# Interface mutants of a nanobody designed against a Bacillaceae endospore appendage protein

The target was an endospore appendages core domain-containing protein from Bacillaceae: MCCNNSNCAPQAQLFQECISGNFLGTGTIVTVWSAAAGQYSQGTFSLFNSASSATNATGTINGATEIIAAPGSTVSQSVSTPTAFAITAATGDNGTYCITLYKRVLA

The starting binder was a nanobody (VHH): EVQLVESGGGLVQPGGSLTLSCAASGFTLSSDSLAWYRQAPGKKRELVAYIRNSGDTDYMKSVKGRFTISRDNAKNSVYLQMNSLRAEDTAVYYCAAVLLKEARNYWGQGTLVTVSS

Predicted complex (target, then binder):
């Protein structure tokens, strides 16, 4: 394709990355994922709090948005330009998290 | 610089009430989450109550219904109202600020609460 017409613009390709893990609460906020600004265009953050947990678990997206999972529940939220995810849970509470990320790469 | 100063601890009888206060400086309460923790002798520090920047609260099971966390943004302070106190509530109580942007906790010095006859 020649760059001298409208068909010469690079086409973006969408790549998906999935990150998952377990958490064991320490009573403090703990960063479980981070990335440079602009590395990902979209992200979906899921937090599952085990039914055996005594209290709610909190996920913090981009150091601002909080998502709250009751024992035995999953909560999810999508954001643009994701850069960080952190979890706060009481000592001994546990669960899992799943992060789905999208980035655009010019071909 | 973030500073947290607890006050209001003391000796009370079982069934009594006590209000703990925590004065914060170096940040604005409306943008962060705040918590009370406690540590009894020989035990791990445990989360007692949590108040999020949205105003949502959460309590450990054994204190739910007896303790109330609240915040007063005008006084840059967080409070723990403790009612129907029991011997098992005896501990050093710590105020904590959860700074969401830094993903970091700051701790106060602690205030002792003793529940005994």
């Amino acid at each position: 394709m020649c760059c001298n017409n409208s068909n010469c613009a690079p086409q973006a390709q969408l790549f998906q990355e999935c990150i998952s893990g377990n958490f064991l609460g320490t009573g403090t906020i703990v960063t479980v994922w981070s990335a440079a600004a602009g590395q990902y265009s979209q992200g979906t953050f899921s937090l599952f709090n085990s039914a055996s947990s005594a209290t709610n678990a909190t996920g913090t997206i981009n150091g601002a948005t909080e998502i709250i999972a009751a024992p035995g529940s999953t909560v999810s939220q999508s954001v643009s330009t994701p850069t960080a995810f952190a979890i706060t849970a009481a000592t001994g509470d546990n669960g899992t998290y799943c992060i789905t990320l999208y980035k655009r790469v010019l071909a | 610089e973030v500073q947290l100063v607890e006050s209001g601890g003391g000796l009370v009888q079982p069934g009594g009430s006590l209000t703990l206060s925590c004065a914060a400086s170096g940040f604005t309460l409306s943008s962060d989450s705040l918590a009370w923790y406690r540590q009894a002798p020989g035990k791990k520090r445990e989360l007692v109550a949590y108040i999020r920047n949205s105003g949502d609260t959460d309590y450990m099971k054994s204190v739910k219904g007896r303790f109330t966390i609240s915040r007063d943004n005008a006084k840059n302070s967080v409070y723990l109202q403790m009612n129907s106190l029991r011997a098992e509530d005896t501990a050093v109580y710590y105020c904590a600020a959860v700074l969401l942007k830094e993903a970091r906790n700051y701790w106060g010095q602690g205030t002792l609460v003793t529940v005994s006859s």

The site was a threonine-rich surface of strands and adjoining loops, with the acidic Glu66 on one strand. Residues are numbered sequentially along each chain, not by an antibody scheme, and belong to the binder unless assigned to the target. Nothing was measured in a laboratory: all structures were predicted, and each effect was judged by how the model scored the interface.

In the starting design, Ser33 of CDR1 hydrogen-bonded to target Glu66. CDR2 covered target Asn56, Thr58, Glu66, Ile68 and Thr88, while CDR3 reached target Thr28, Ile29, Thr60, Gly63 and Glu66. The framework residues Tyr37 and Leu47 met target Gly27 and Ala90, respectively. Each mutant was built on the best design so far, called the incumbent, and compared with it.

## CDR1 and CDR2 around target Glu66

S33V, in CDR1, scored far below the starting design. The serine had hydrogen-bonded to target Glu66, whereas the valine mutant could not be placed on the target with confidence. Valine has no hydroxyl, so it probably set a branched, nonpolar group beside a carboxylate that needed a polar partner. Ser33 was retained.

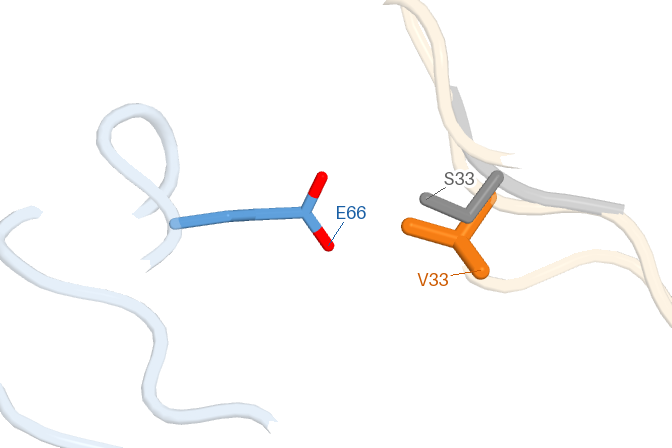
S33V beside target Glu66, with the mutant laid onto the earlier design's pose, the old side chain in gray, the new one in orange and the target residue in blue. In every panel, a dashed line is a polar contact in that particular model; the discussion ignores those that don't recur across predictions.

The CDR2 mutation R52Y was strongly favored by the calculation and gave a new incumbent. Arginine had hydrogen-bonded to target Thr58 and rested against target Glu66 and Ile68. Tyrosine gave up that bond but lay against the same residues, suggesting that a broad, rigid ring suited these strands better than a flexible, charged chain. Elsewhere, Leu47 reached target Thr55, Asn53 gained a backbone hydrogen bond with target Glu66, and Asn105 bonded to the backbone of target Gly27. Tyr37 lost its own bond to that glycine, and Asp56 left target Ile68.

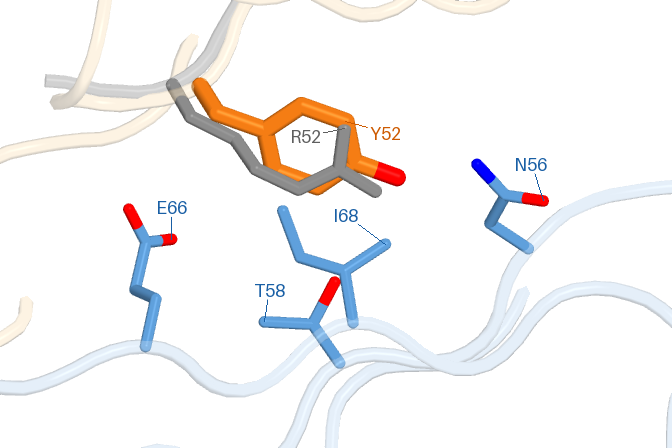
R52Y with target Asn56, Thr58, Glu66 and Ile68.

At the neighboring position, N53T scored above the incumbent and was carried forward with Tyr52. Asparagine had engaged target Glu66 only through a backbone hydrogen bond. Threonine preserved this, added a side-chain hydrogen bond and packed against the glutamate. Its short side chain appeared to hold a hydroxyl at a suitable distance from the carboxylate.

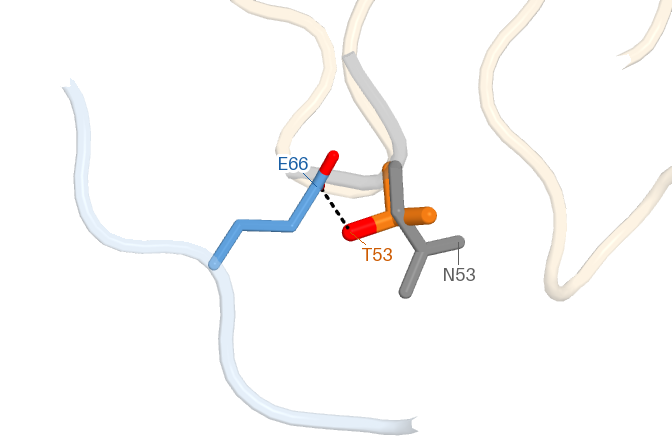
N53T next to target Glu66.

## The nonpolar side chains of CDR3

L100I+A103I scored far below the incumbent and was discarded. Leu100 had lain against target Thr60, Gly63 and Glu66, and Ile100 traded the glutamate for target Ala64. Ala103 had only grazed target Ile29 and Thr31, while Ile103 made fuller contact with target Ile29. In CDR2, however, Tyr52 came away from target Thr58 and Glu66, and Asp58 no longer packed against target Asn56. The reshaped CDR3 may have shifted the binder at the expense of CDR2, although neither mutation was examined alone.

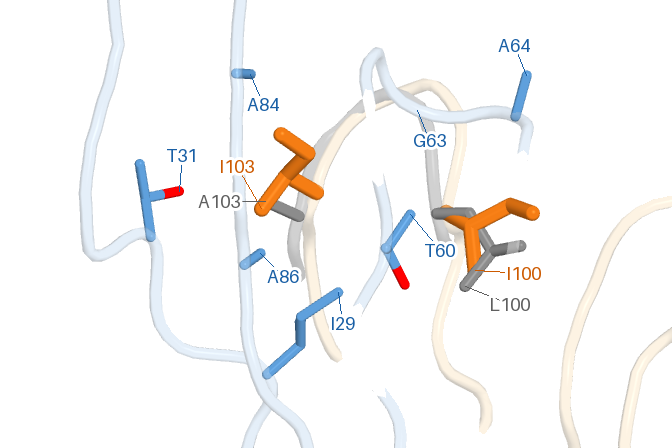
L100I+A103I among target Ile29, Thr31, Thr60, Gly63, Ala64, Ala84 and Ala86.

## The loops facing target Asn56 and Glu66

The calculation strongly disfavored the CDR2 pair Y52S+D58H. In the incumbent, Tyr52 covered target Thr58, Glu66 and Ile68, and Asp58 sat against target Asn56, hydrogen-bonding to its backbone and side chain. No reliable arrangement emerged for the mutant. Serine would cover much less surface than tyrosine, and histidine would poorly mimic a compact carboxylate, so either mutation or both could have been responsible.

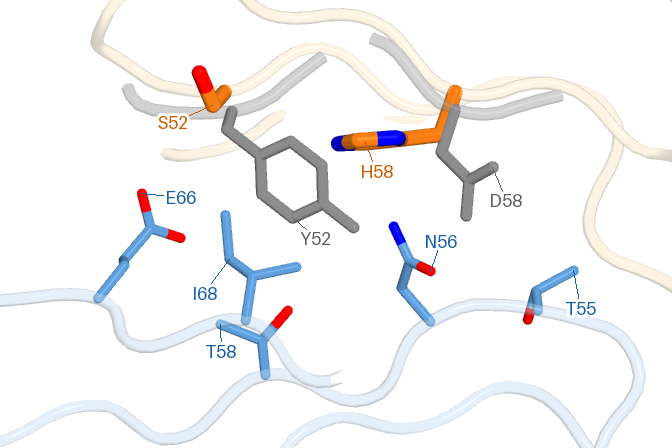
Y52S+D58H laid onto the earlier design's pose, with target Thr55, Asn56, Thr58, Glu66 and Ile68.

T53Y+D58S, also in CDR2, scored far below the incumbent. It replaced the threonine that bonded to target Glu66 and the aspartate that bonded to target Asn56, and the resulting complex was too uncertain to interpret. Tyrosine may have been too large for position 53, or serine too short for position 58, but this pair could not distinguish those explanations.

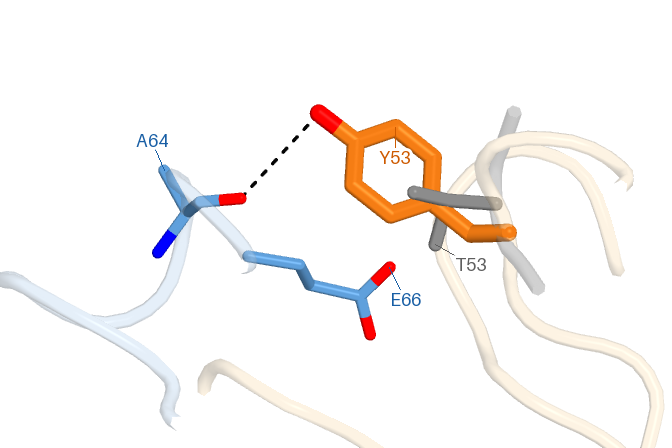
The T53Y mutation of T53Y+D58S, with target Ala64 and Glu66.

In CDR1, S33H was disfavored. Like serine, histidine hydrogen-bonded to target Glu66, and it also pressed against that residue and target Thr58. Tyr52 lost its packing with those same residues, and Thr53 lost its backbone bond with the glutamate. The imidazole thus seemed to supply the polar partner that valine could not, while taking up space that CDR2 had used.

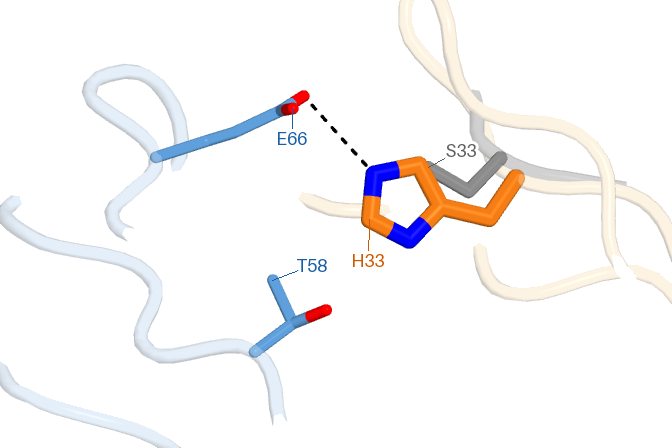
S33H with target Thr58 and Glu66.

T53Y+K101T, spanning CDR2 and CDR3, was heavily disfavored. Thr53 had bonded to target Glu66 and Lys101 had made a backbone-to-backbone hydrogen bond with target Gly63, but the model found no dependable placement for the mutant. Both mutants containing Tyr53 therefore fared badly, which cast suspicion on a bulky ring there without isolating it. Threonine at position 101 could in principle keep a backbone bond, although its branching might alter the shape of the loop.

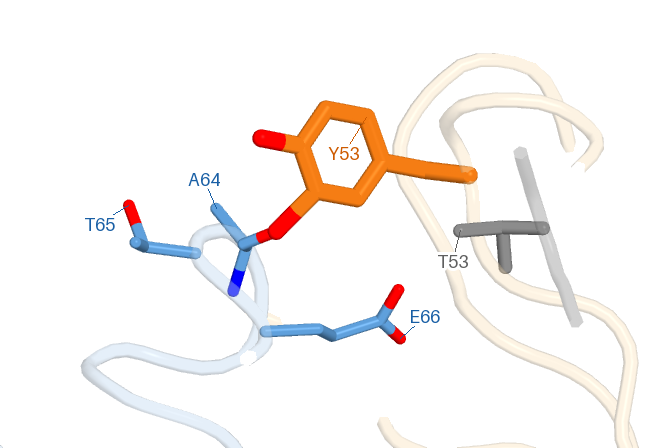
The T53Y mutation of T53Y+K101T, with target Ala64, Thr65 and Glu66.

With S54N+D58I in CDR2, the design scored far below the incumbent. Ser54 had only brushed target Glu66, whereas Asp58 had been hydrogen-bonded to target Asn56. The mutant's contacts could not be assigned with confidence. Because an isoleucine side chain cannot form hydrogen bonds, losing the aspartate was a plausible cause, though a contribution from Asn54 was not excluded.

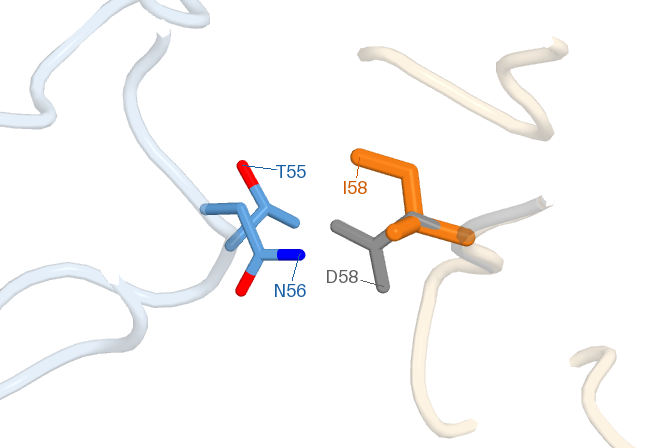
The D58I mutation of S54N+D58I, laid onto the earlier design's pose beside target Thr55 and Asn56.

D56S scored about level with the incumbent, which was kept. Neither aspartate nor serine at this CDR2 position made a lasting contact with the target. Asp56 had already left target Ile68 when Tyr52 was introduced, which probably explained why removing its charge mattered so little.

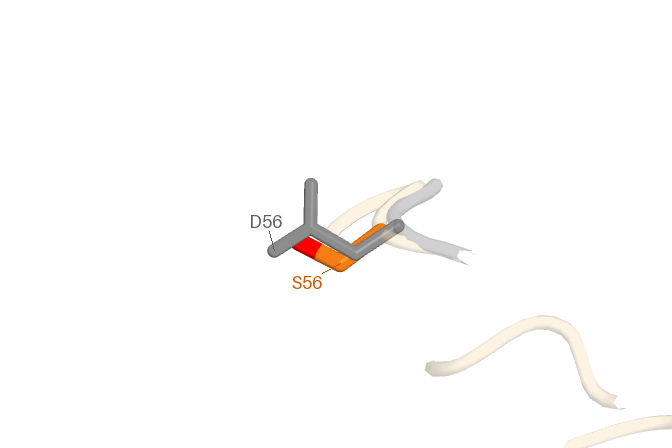
D56S, with no target residue near enough to be drawn.

## The patch around target Gly27 and Thr88

The CDR3 mutation N105Y was strongly disfavored. Asn105 had rested on target Thr28 and hydrogen-bonded to the backbone of the flanking target residues, Gly27 and Ile29. With tyrosine, the binder had no well-defined position on the target. A small amide can both donate and accept hydrogen bonds along an exposed backbone, a geometry that a large aromatic side chain probably could not reproduce.

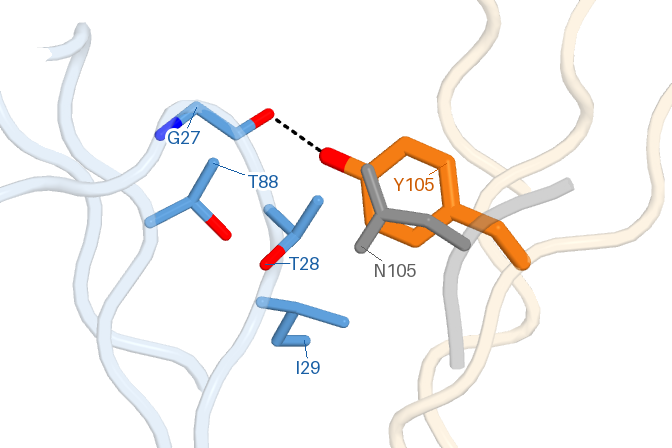
N105Y with target Gly27, Thr28, Ile29 and Thr88.

Y50F, which removed a hydroxyl from CDR2, scored below the incumbent. Tyr50 had made only marginal contact with target Thr88, whereas Phe50 packed against it, so the contacts did not explain the result. The hydroxyl may have suited the polar surroundings, but it formed no steady hydrogen bond to the target in the incumbent.

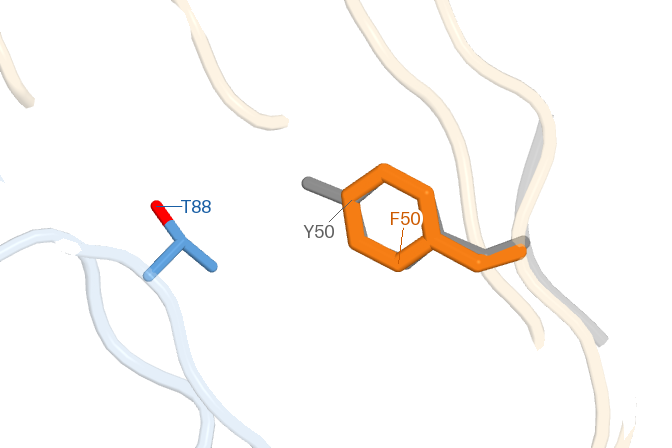
Y50F beside target Thr88.

Back in CDR3, N105F scored far below the incumbent. Phenylalanine still lay on target Thr28, but the hydrogen bonds to the backbone of target Gly27 and Ile29 were gone, and Leu47 lost contact with target Thr55. Together with N105Y, this suggested that aromatic packing could not substitute for a compact polar group at this target loop.

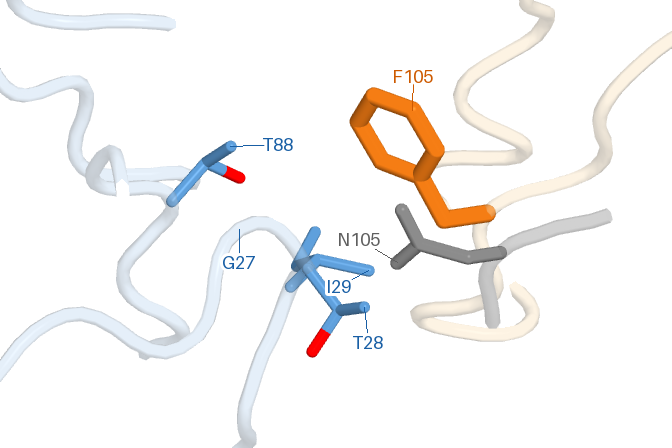
N105F with target Gly27, Thr28, Ile29 and Thr88.

## CDR1 and CDR2 along the target strands

The calculation was essentially indifferent to S33N in CDR1, and Ser33 stayed. Asparagine maintained the hydrogen bond to target Glu66. Tyr52 gained a hydrogen bond to target Thr58, Asp58 reached target Thr55, and framework Arg45 formed a backbone bond with target Thr91. In exchange, target Glu66 lost its packing with Tyr52 and its hydrogen bonds with Thr53. These shifts apparently balanced out. Taken with valine and histidine, the result pointed to a preference for a small polar residue at position 33.

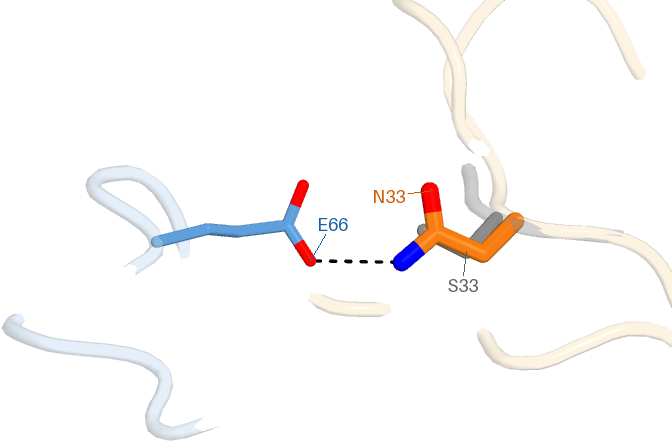
S33N next to target Glu66.

Y52R, which restored the starting residue in the presence of Thr53, was disfavored. Arginine again hydrogen-bonded to target Thr58, where tyrosine had packed, and stayed against target Glu66 and Ile68. Tyr37 regained its bond to the backbone of target Gly27, and Tyr50 bonded to target Glu66 and packed against target Thr88. However, Thr53 lost its hydrogen bonds with the glutamate, and Leu47 left target Thr55. Part of the advantage of Tyr52 may therefore have lain in how it positioned its neighbor.

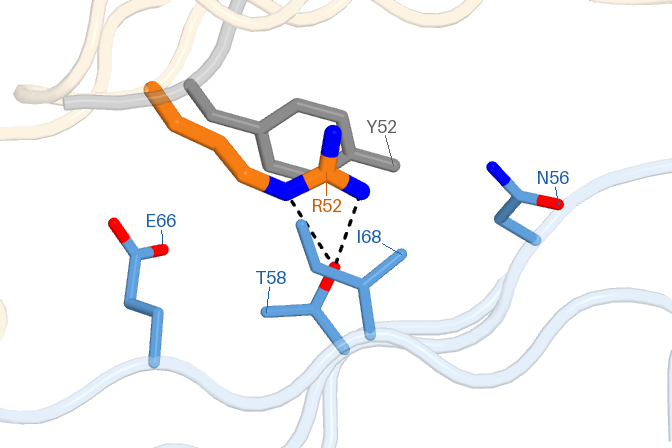
Y52R with target Asn56, Thr58, Glu66 and Ile68.

The CDR2 mutant D58P scored far below the incumbent. Aspartate had bonded to the backbone and side chain of target Asn56, and the proline mutant yielded no trustworthy complex. This showed that position 58 was sensitive on its own, consistent with the paired mutants carrying histidine, serine or isoleucine there. Proline also constrains the backbone, so the lost carboxylate was not necessarily the whole explanation.

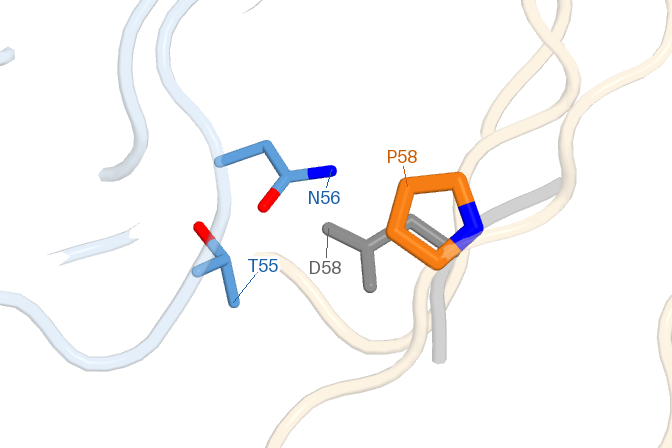
D58P beside target Thr55 and Asn56.

L29F+D32N, in CDR1, scored above the incumbent and replaced it. Neither position made a persistent target contact before or after mutation. Elsewhere, Tyr37 bonded to the backbone of target Gly27 as Asn105 lost its bond there, Tyr50 settled against target Thr88, and Tyr52 gained a hydrogen bond to target Thr58. The benefit was presumably indirect. A larger hydrophobic residue might have adjusted the seating of CDR1, or removing a negative charge might have eased the approach to target Glu66. Neither mutation could be credited separately.

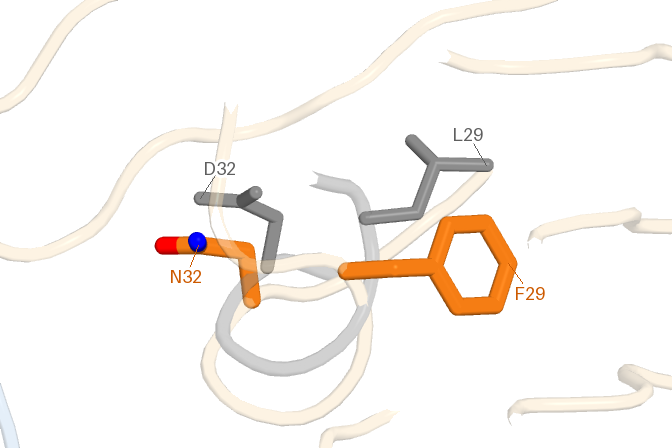
L29F+D32N, with no target residue close enough to be drawn.

## The interface as a whole

The best design of the series carried L29F+D32N+R52Y+N53T. It scored far above the starting design, and its interface was predicted with confidence.

Its sequence was: EVQLVESGGGLVQPGGSLTLSCAASGFTFSSNSLAWYRQAPGKKRELVAYIYTSGDTDYMKSVKGRFTISRDNAKNSVYLQMNSLRAEDTAVYYCAAVLLKEARNYWGQGTLVTVSS

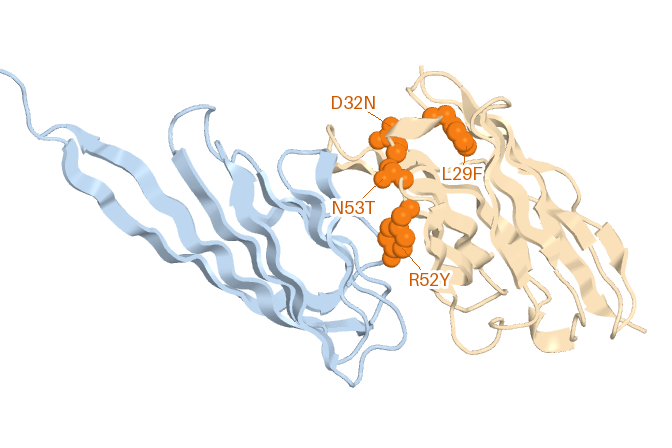
The whole final complex, with the target in pale blue, the binder in pale orange and the side chains that differ from the start as orange spheres.

The predictions favored a binder that surrounded target Glu66 with small, neutral hydrogen-bonding side chains: serine or asparagine at position 33 and threonine at position 53. Beside these, they preferred tyrosine to arginine at position 52, lying across target Thr58, Glu66 and Ile68, despite the nearby negative charge. Tyrosine was also preferred to phenylalanine at position 50. At the target's loops, the favored residues were compact and polar, with Asp58 bonding to the backbone of target Asn56 and Asn105 to that of target Ile29.

Leu100 and Ala103 were favored over a pair of isoleucines for CDR3 packing. Tyr37, Leu47, Val98 and the backbone of Lys101 completed the modelled interface, although their individual requirements were not established. Away from direct contact, position 56 tolerated serine, and Phe29 and Asn32 were favored together.

The calculation argued against valine or histidine at position 33, aromatic rings at position 105 and proline at position 58. Other replacements of Asp58, serine at position 52 and tyrosine at position 53 were suspect only on the evidence of paired mutations. Added bulk that improved one local contact while displacing Tyr52 was also disfavored, so the predictions supported judging each side chain by its effect on the whole interface.